Client: The target is a NUDIX domain-containing protein from Planomicrobium: MYFEKLLSSEEKTEGVGKTVHRTAARAVITRNGKILLVRSARGTYGLPGGGVEEGESYAEALLREVAEETGYINCEVKNKIGVVTERRKDRFEENTYFQMVSHYYLCDLLDDSKASQQPEDYEWEPGTAAVWVEPDQAIRENRVALEQDEGQVFIRRENFVLAEVLCNFDNLRKMKAEI

The starting minibinder is: EWFDISELDEVFPDLTKKEKKELRAAIKELFASGNPSVIKEGDSVRVSKKELVKLILKIRKKQ

Here is the predicted structure of the unmutated complex.
């Protein structure tokens, strides 16, 4: 399976001002019909992952982000399964566009070993929790959150990916059974 | 317009862990100094968009 998606803002403004370019890597980790997601303090779900730091490979960023966000320290990066490009007017800097390319990888946990996940300053670092959840449940709960605040455009990105993961699992099973 | 600090990971997902810590630390200092751009009510901490933009631009200039 391999998906490619462009999510752009309602405004078409190519070639105007500067563009801030960002690269992210995000992990798809499934187990027993569930997917490992990070639930935000606001009740939304996202895949573990984030920005690739200077000097990091995608695999290094994935392992770091999985450990930081979920506590799982023994993760293996497998196949790249898709790319989502987001382009929108920057929310903070005038005459600036924001473009992020998110690279999605299938990953496996080699065991259940976990490191402690305690915020350094609990009061000022909003709590998140790693949860195993069925993809369709996460999609529905994200959709409810989006209906309450349409400004959360990253939810559309994550729900697209969750739907692709769900859909491709079913197709792979069907294709195998038909041979 | 106001942003809850619980939204920062979702609003600015491209910031590194270090950059996010710098942003939160700056917001905390503003609150401690009595700056009205930061409001704390119970478990909720909010920052004005105007002040948040200033902080983000400072972080981006360091890059």
């Amino acid at each position: 399976m391999y998906f490619e998606k462009l999510l752009s803002s309602e405004e078409k403004t190519e070639g105007v001002g500067k563009t801030v370019h960002r690269t992210a890597a995000r992990a798809v980790i499934t187990r027993n019909g569930k997917i490992l997601l990070v639930r935000s303090a606001r009740g939304t779900y996202g895949l573990p992952g984030g920005g690739v730091e200077e000097g990091e490979s995608y695999a290094e960023a994935l392992l770091r982000e999985v450990a930081e966000e979920t506590g799982y320290i023994n993760c293996e990066v497998k196949n790249k399964i898709g790319v989502v490009t987001e382009r929108r007017k920057d929310r903070f800097e005038e005459n600036t566009y924001f473009q992020m390319v998110s690279h999605y990888y299938l990953c496996d946990l080699l065991d259940d070993s976990k490191a402690s996940q305690q915020p350094e300053d609990y009061e000022w670092e909003p709590g998140t929790a790693a949860v195993w959840v069925e993809p369709d449940q996460a999609i529905r709960e994200n959709r409810v959150a989006l209906e309450q605040d349409e400004g959360q455009v990253f939810i559309r990105r994550e729900n697209f990916v969750l739907a692709e993961v769900l859909c491709n699992f079913d197709n792979l099973r069907k294709m195998k059974a038909e041979i | 317009e106001w942003f809850d600090i619980s939204e920062l990971d979702e609003v600015f997902p491209d910031l590194t862990k270090k950059e996010k810590k710098e942003l939160r630390a700056a917001i905390k200092e503003l609150f401690a100094s009595g700056n009205p751009s930061v409001i704390k009510e119970g478990d909720s901490v909010r920052v004005s968009k105007k002040e948040l933009v200033k902080l983000i631009l400072k972080i981006r200039k360091k890059q």

Consultant: All structures and outcomes here are model predictions, untested by experiment.

Client: Trial 1 changes the binder's loop with D9->N and V11->D. What happens?

Consultant: Predicted affinity rises, making this the incumbent. V11 only grazes target R91, whereas D11 hydrogen-bonds to target T44 and rests against F154, partners that binder E10 gives up. N9 brushes target P126, and binder D14 gains a salt bridge to target R91. The loop seems to resettle, so neither change gets sole credit.

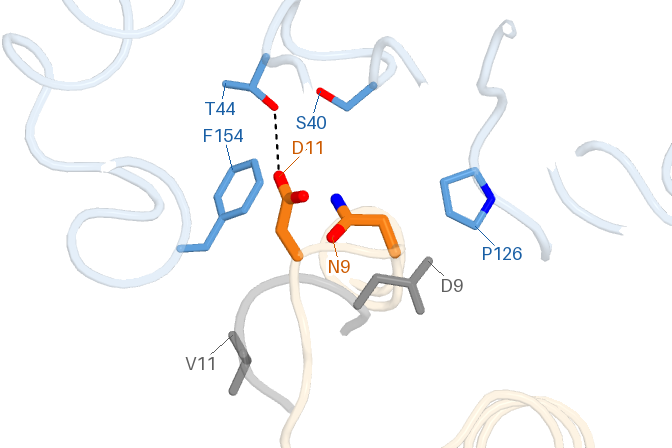
V11->D and D9->N near target S40, T44, P126 and F154, with the old binder overlaid on the new pose, old side chains gray, new ones orange and target residues blue. Only one of the repeated predictions is pictured each time, with dashes for its possible hydrogen bonds; only those that persist from model to model count as bonds in the text.

Client: What about S6->I in the loop and R60->W in helix 2, for trial 2?

Consultant: The pair ranks worse and is dropped. S6 makes only glancing contact, but R60 forms salt bridges with target D90 and E93, which tryptophan cannot do. That is a plausible cause, though the variant's placement is too uncertain to read new contacts.

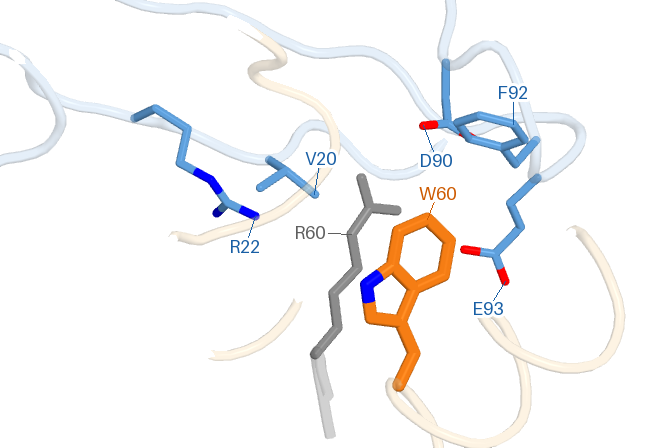
R60->W beside target V20, R22, D90 and E93.

Client: Trial 3 combines D14->E in the loop with V53->A in helix 2.

Consultant: This is predicted to boost binding, and both changes carry forward. E14 keeps the salt bridges to target R88 and R91, adds contact with F98 and no longer crowds the negatively charged D90. Its extra methylene may position the charge better. The smaller A53 loses most of valine's contact with target F92.

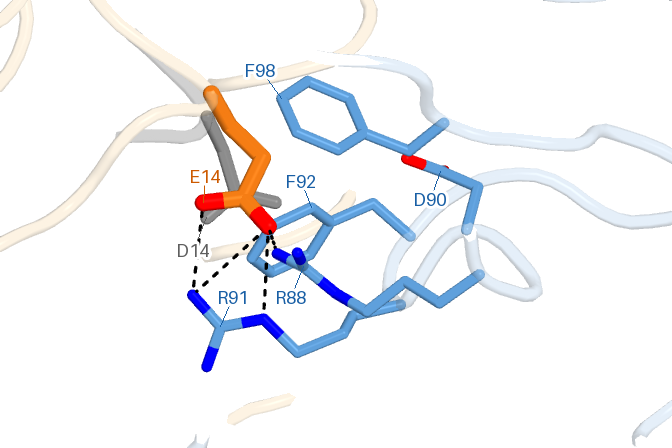
D14->E among target R88, D90, R91, F92 and F98.

Client: How do the loop changes E10->H and D11->W fare in trial 4?

Consultant: They are expected to hurt, so the incumbent stays. H10 leaves target S40 and R42 and merely skims G46. W11 lies against target S40, T44 and F154 but gives up aspartate's salt bridge to R157. Added bulk apparently fails to repay the lost contacts.

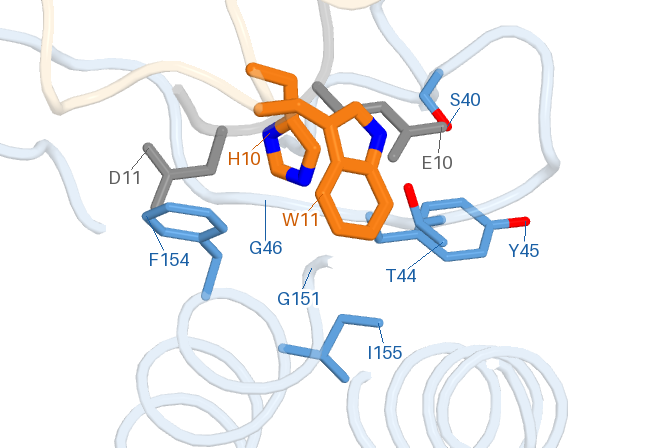
D11->W and E10->H near target S40, T44, G46 and F154.

Client: Trial 5 makes I56->V and L57->I, both in helix 2.

Consultant: Predicted affinity is about level, and neither is kept. Position 56 still meets target F92, and position 57 still meets E93. These contacts seem to tolerate similar aliphatic side chains.

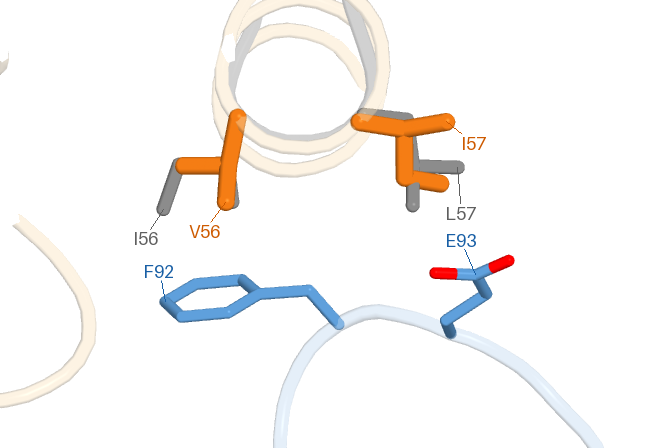
L57->I and I56->V against target F92 and E93.

Client: In trial 6, the loop takes N9->D, F12->N and E14->D, and helix 1 takes F31->L.

Consultant: Predicted affinity falls, and the set is discarded. D9 loses the hydrogen bond to target P126's backbone, and N12 loses phenylalanine's contact with target F92. The shorter D14 bridges to target R88 but no longer to R91. L31 still touches target W124. The loop's losses look likelier to matter, but their shares cannot be separated.

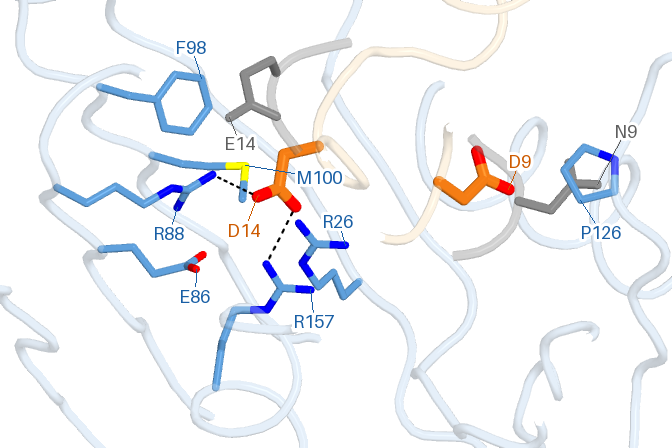
E14->D and N9->D near target R88, F98 and P126, with the old binder overlaid on the new pose.

Client: And trial 7, with F12->L in the loop and Q63->N at the C-terminus?

Consultant: It ranks far worse, leaving the incumbent in place. L12 still contacts target F92, and position 63 loses only a faint touch on target R22, which hardly explains so large a drop. Nearby, binder N9 and P13 let go of target P126 and F98, so the aromatic ring may help shape the loop.

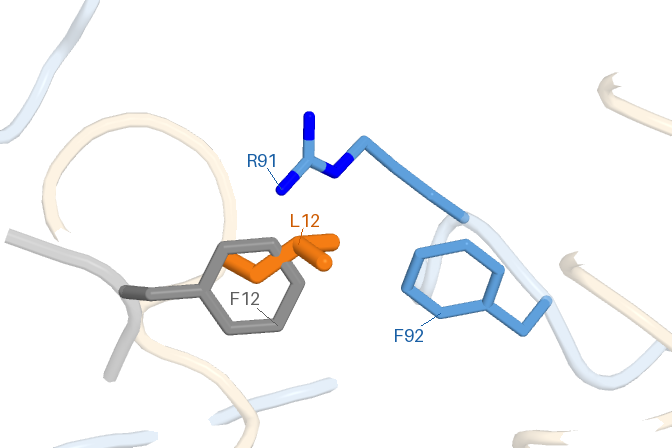
F12->L beside target R91 and F92.

Client: Trial 8 pairs E7->F in the loop with E22->K in helix 1.

Consultant: The ranking is essentially unchanged, so the incumbent holds. F7 trades a salt bridge with target R42 for packing against R42 and P126, perhaps an even exchange. Binder position 22 has no lasting contact with either charge.

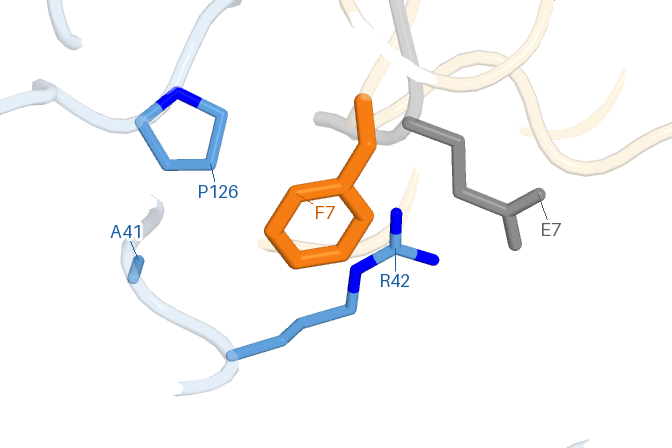
E7->F near target A41, R42 and P126.

Client: Trial 9 uses E7->F again, now with its loop neighbor E10->Q.

Consultant: That is expected to help, and it becomes the incumbent. F7 sits as in trial 8. Where E10 leans on target S40 and R42, Q10 hydrogen-bonds to R42 and T44 and reaches F154. An amide can donate hydrogen bonds as well as accept them, which may suit this site. The comparison with trial 8 points toward Q10, although it is never tried alone.

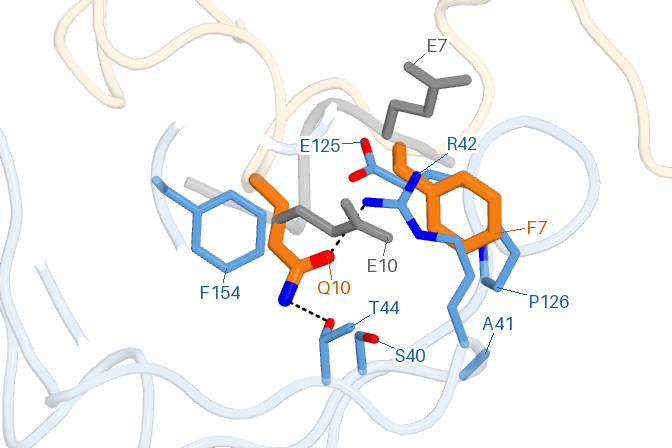
E10->Q and E7->F near target S40, R42, T44, P126 and F154.

Client: What comes of trial 10: E14->H in the loop, K28->R in helix 1, K40->R in strand 2 and R60->K in helix 2?

Consultant: Predicted affinity falls sharply, and none is adopted. The incumbent's K28 and K40 flank target W124, while E14 and R60 each form salt bridges. The variant has no reliable bound arrangement to inspect. Histidine removes the negative charge facing target R88 and R91, an obvious suspect, but the other swaps could matter despite keeping their charge.

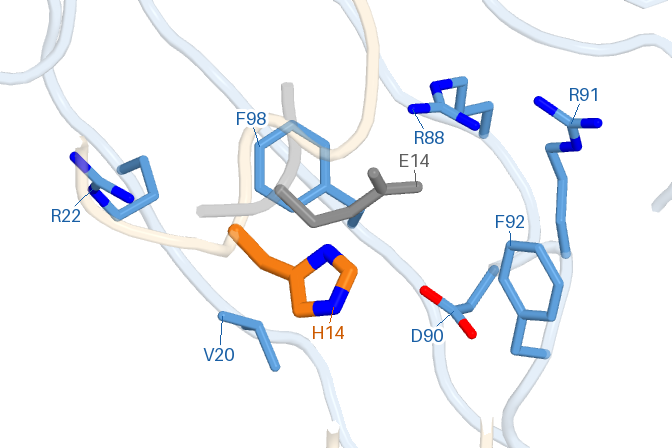
E14->H near target R22, R88, R91 and F92.

Client: Trial 11 tries F7->V in the loop and R60->T in helix 2.

Consultant: These are predicted to diminish binding greatly and are set aside. V7 keeps target R42 but loses P126, and the loop's backbone hydrogen bonds to target E125 disappear. Short, neutral T60 loses arginine's contacts with target V20, D90 and E93. Both positions may need more reach.

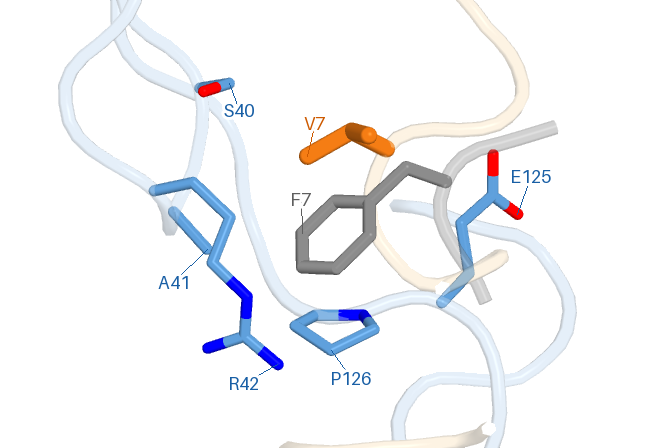
F7->V near target R42, E125 and P126.

Client: For trial 12, helix 1 gets K17->D and R24->K.

Consultant: The design ranks much worse, so the incumbent remains. K17 pairs with target E65 and E69. D17 finds a salt bridge to target R64 but sits close to E53, E65 and E68, where repulsion is likely. K24 retains the bridge to target E125 while losing arginine's packing and hydrogen bond with W124.

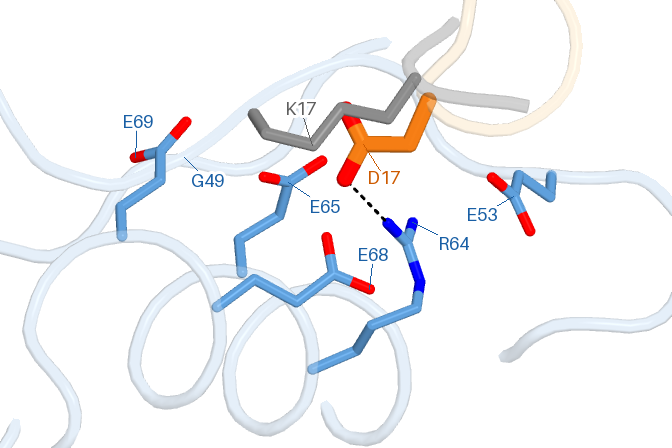
K17->D among target E53, R64, E65, E68 and E69.

Client: Trial 13 brings D4->N in strand 1, K21->R and R24->Y in helix 1, and L57->I in helix 2.

Consultant: Predicted affinity rises, and all are carried forward. R21 forms a salt bridge with target D121, where lysine has no steady partner. Y24 gives up the bridge to target E125 but spreads its ring across D121, Y122 and W124, keeping the hydrogen bond to W124's backbone. N4, like D4, stays out of contact, and I57 still meets target E93. The helix 1 changes are the likeliest contributors, though neither is isolated.

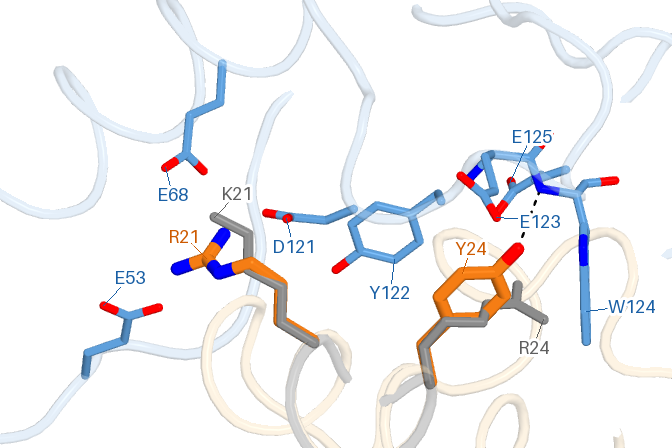
R24->Y and K21->R near target D121, Y122, W124 and E125.

Client: What do D11->F in the loop and K28->I in helix 1 do in trial 14?

Consultant: They are expected to hurt badly and are not kept. F11 preserves a backbone hydrogen bond to target R91 but loses the salt bridge to R42. I28 loses both lysine's bridge to target E123 and its contact with W124. Each swap removes a charge pair without adding a contact, which probably costs binding.

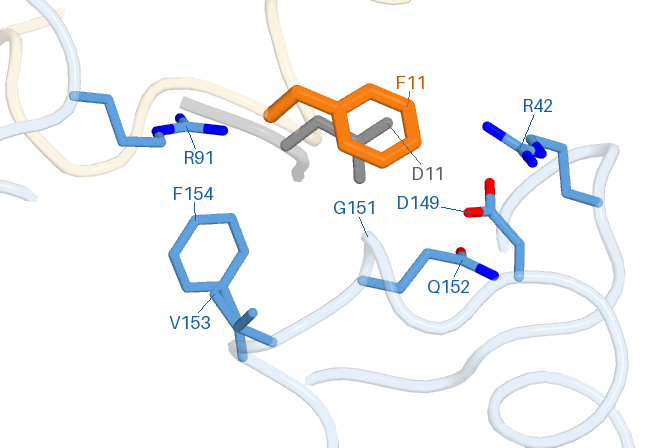
D11->F near target R42, R91 and F154.

Client: Trial 15 alters the loop with S6->K and N9->Y.

Consultant: Predicted affinity falls steeply, and the incumbent stands. K6 loses serine's light touch on target E125 and P126. N9 only brushes the target, whereas Y9 hydrogen-bonds to E69 and lies against W124 and E125. Those gains do not explain the drop, but binder F3, F7 and Q10 each lose a contact, hinting that the loop is displaced.

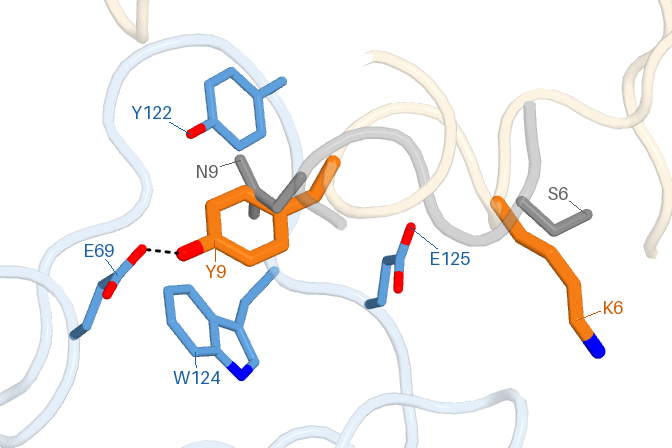
N9->Y among target E69, Y122, W124 and E125.

Client: Which design is best overall?

Consultant: The one from trial 13, which ranks far better than the start and has a confidently predicted interface. It carries D4->N, E7->F, D9->N, E10->Q, V11->D, D14->E, K21->R, R24->Y, V53->A and L57->I.

Its sequence is: EWFNISFLNQDFPELTKKEKRELYAAIKELFASGNPSVIKEGDSVRVSKKELAKLIIKIRKKQ

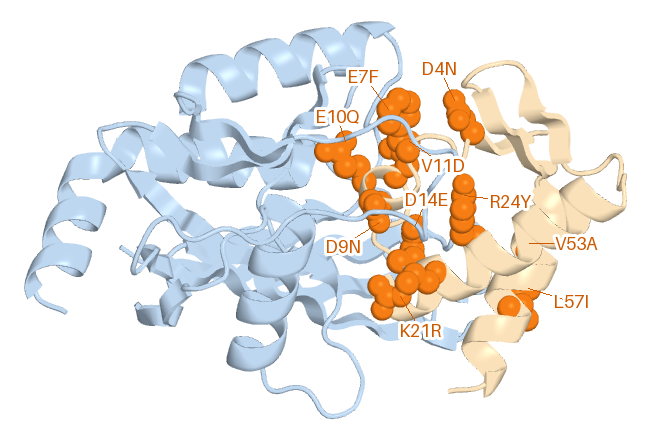
The final complex, with the target pale blue, the binder pale orange and side chains that differ from the start as orange spheres.

Client: So what does this target want from a binder?

Consultant: The predictions favor matched charges around aromatic contacts. In the binder's loop, that means acidic D11 facing target R42, and E14 facing R88 and R91. Between them, aromatic F12 meets target F92. Polar Q10 hydrogen-bonds to target T44, while F7 covers R42 and P126.

Along helix 1, they favor positive K17, R21 and K28 opposite the target's acidic E65 and E69, D121, and E123 respectively. Binder Y24, F31, K40 and V45 surround target W124. In helix 2, aliphatic residues at 52, 53 and 56 meet target F92, and R60 bridges to D90 and E93.

They disfavor large aromatics at binder positions 9 and 11, a negative charge at 17, loss of the charge at 14 or 28, and replacing F12 or R60. Every trial combines changes, so these preferences remain inferences about individual positions.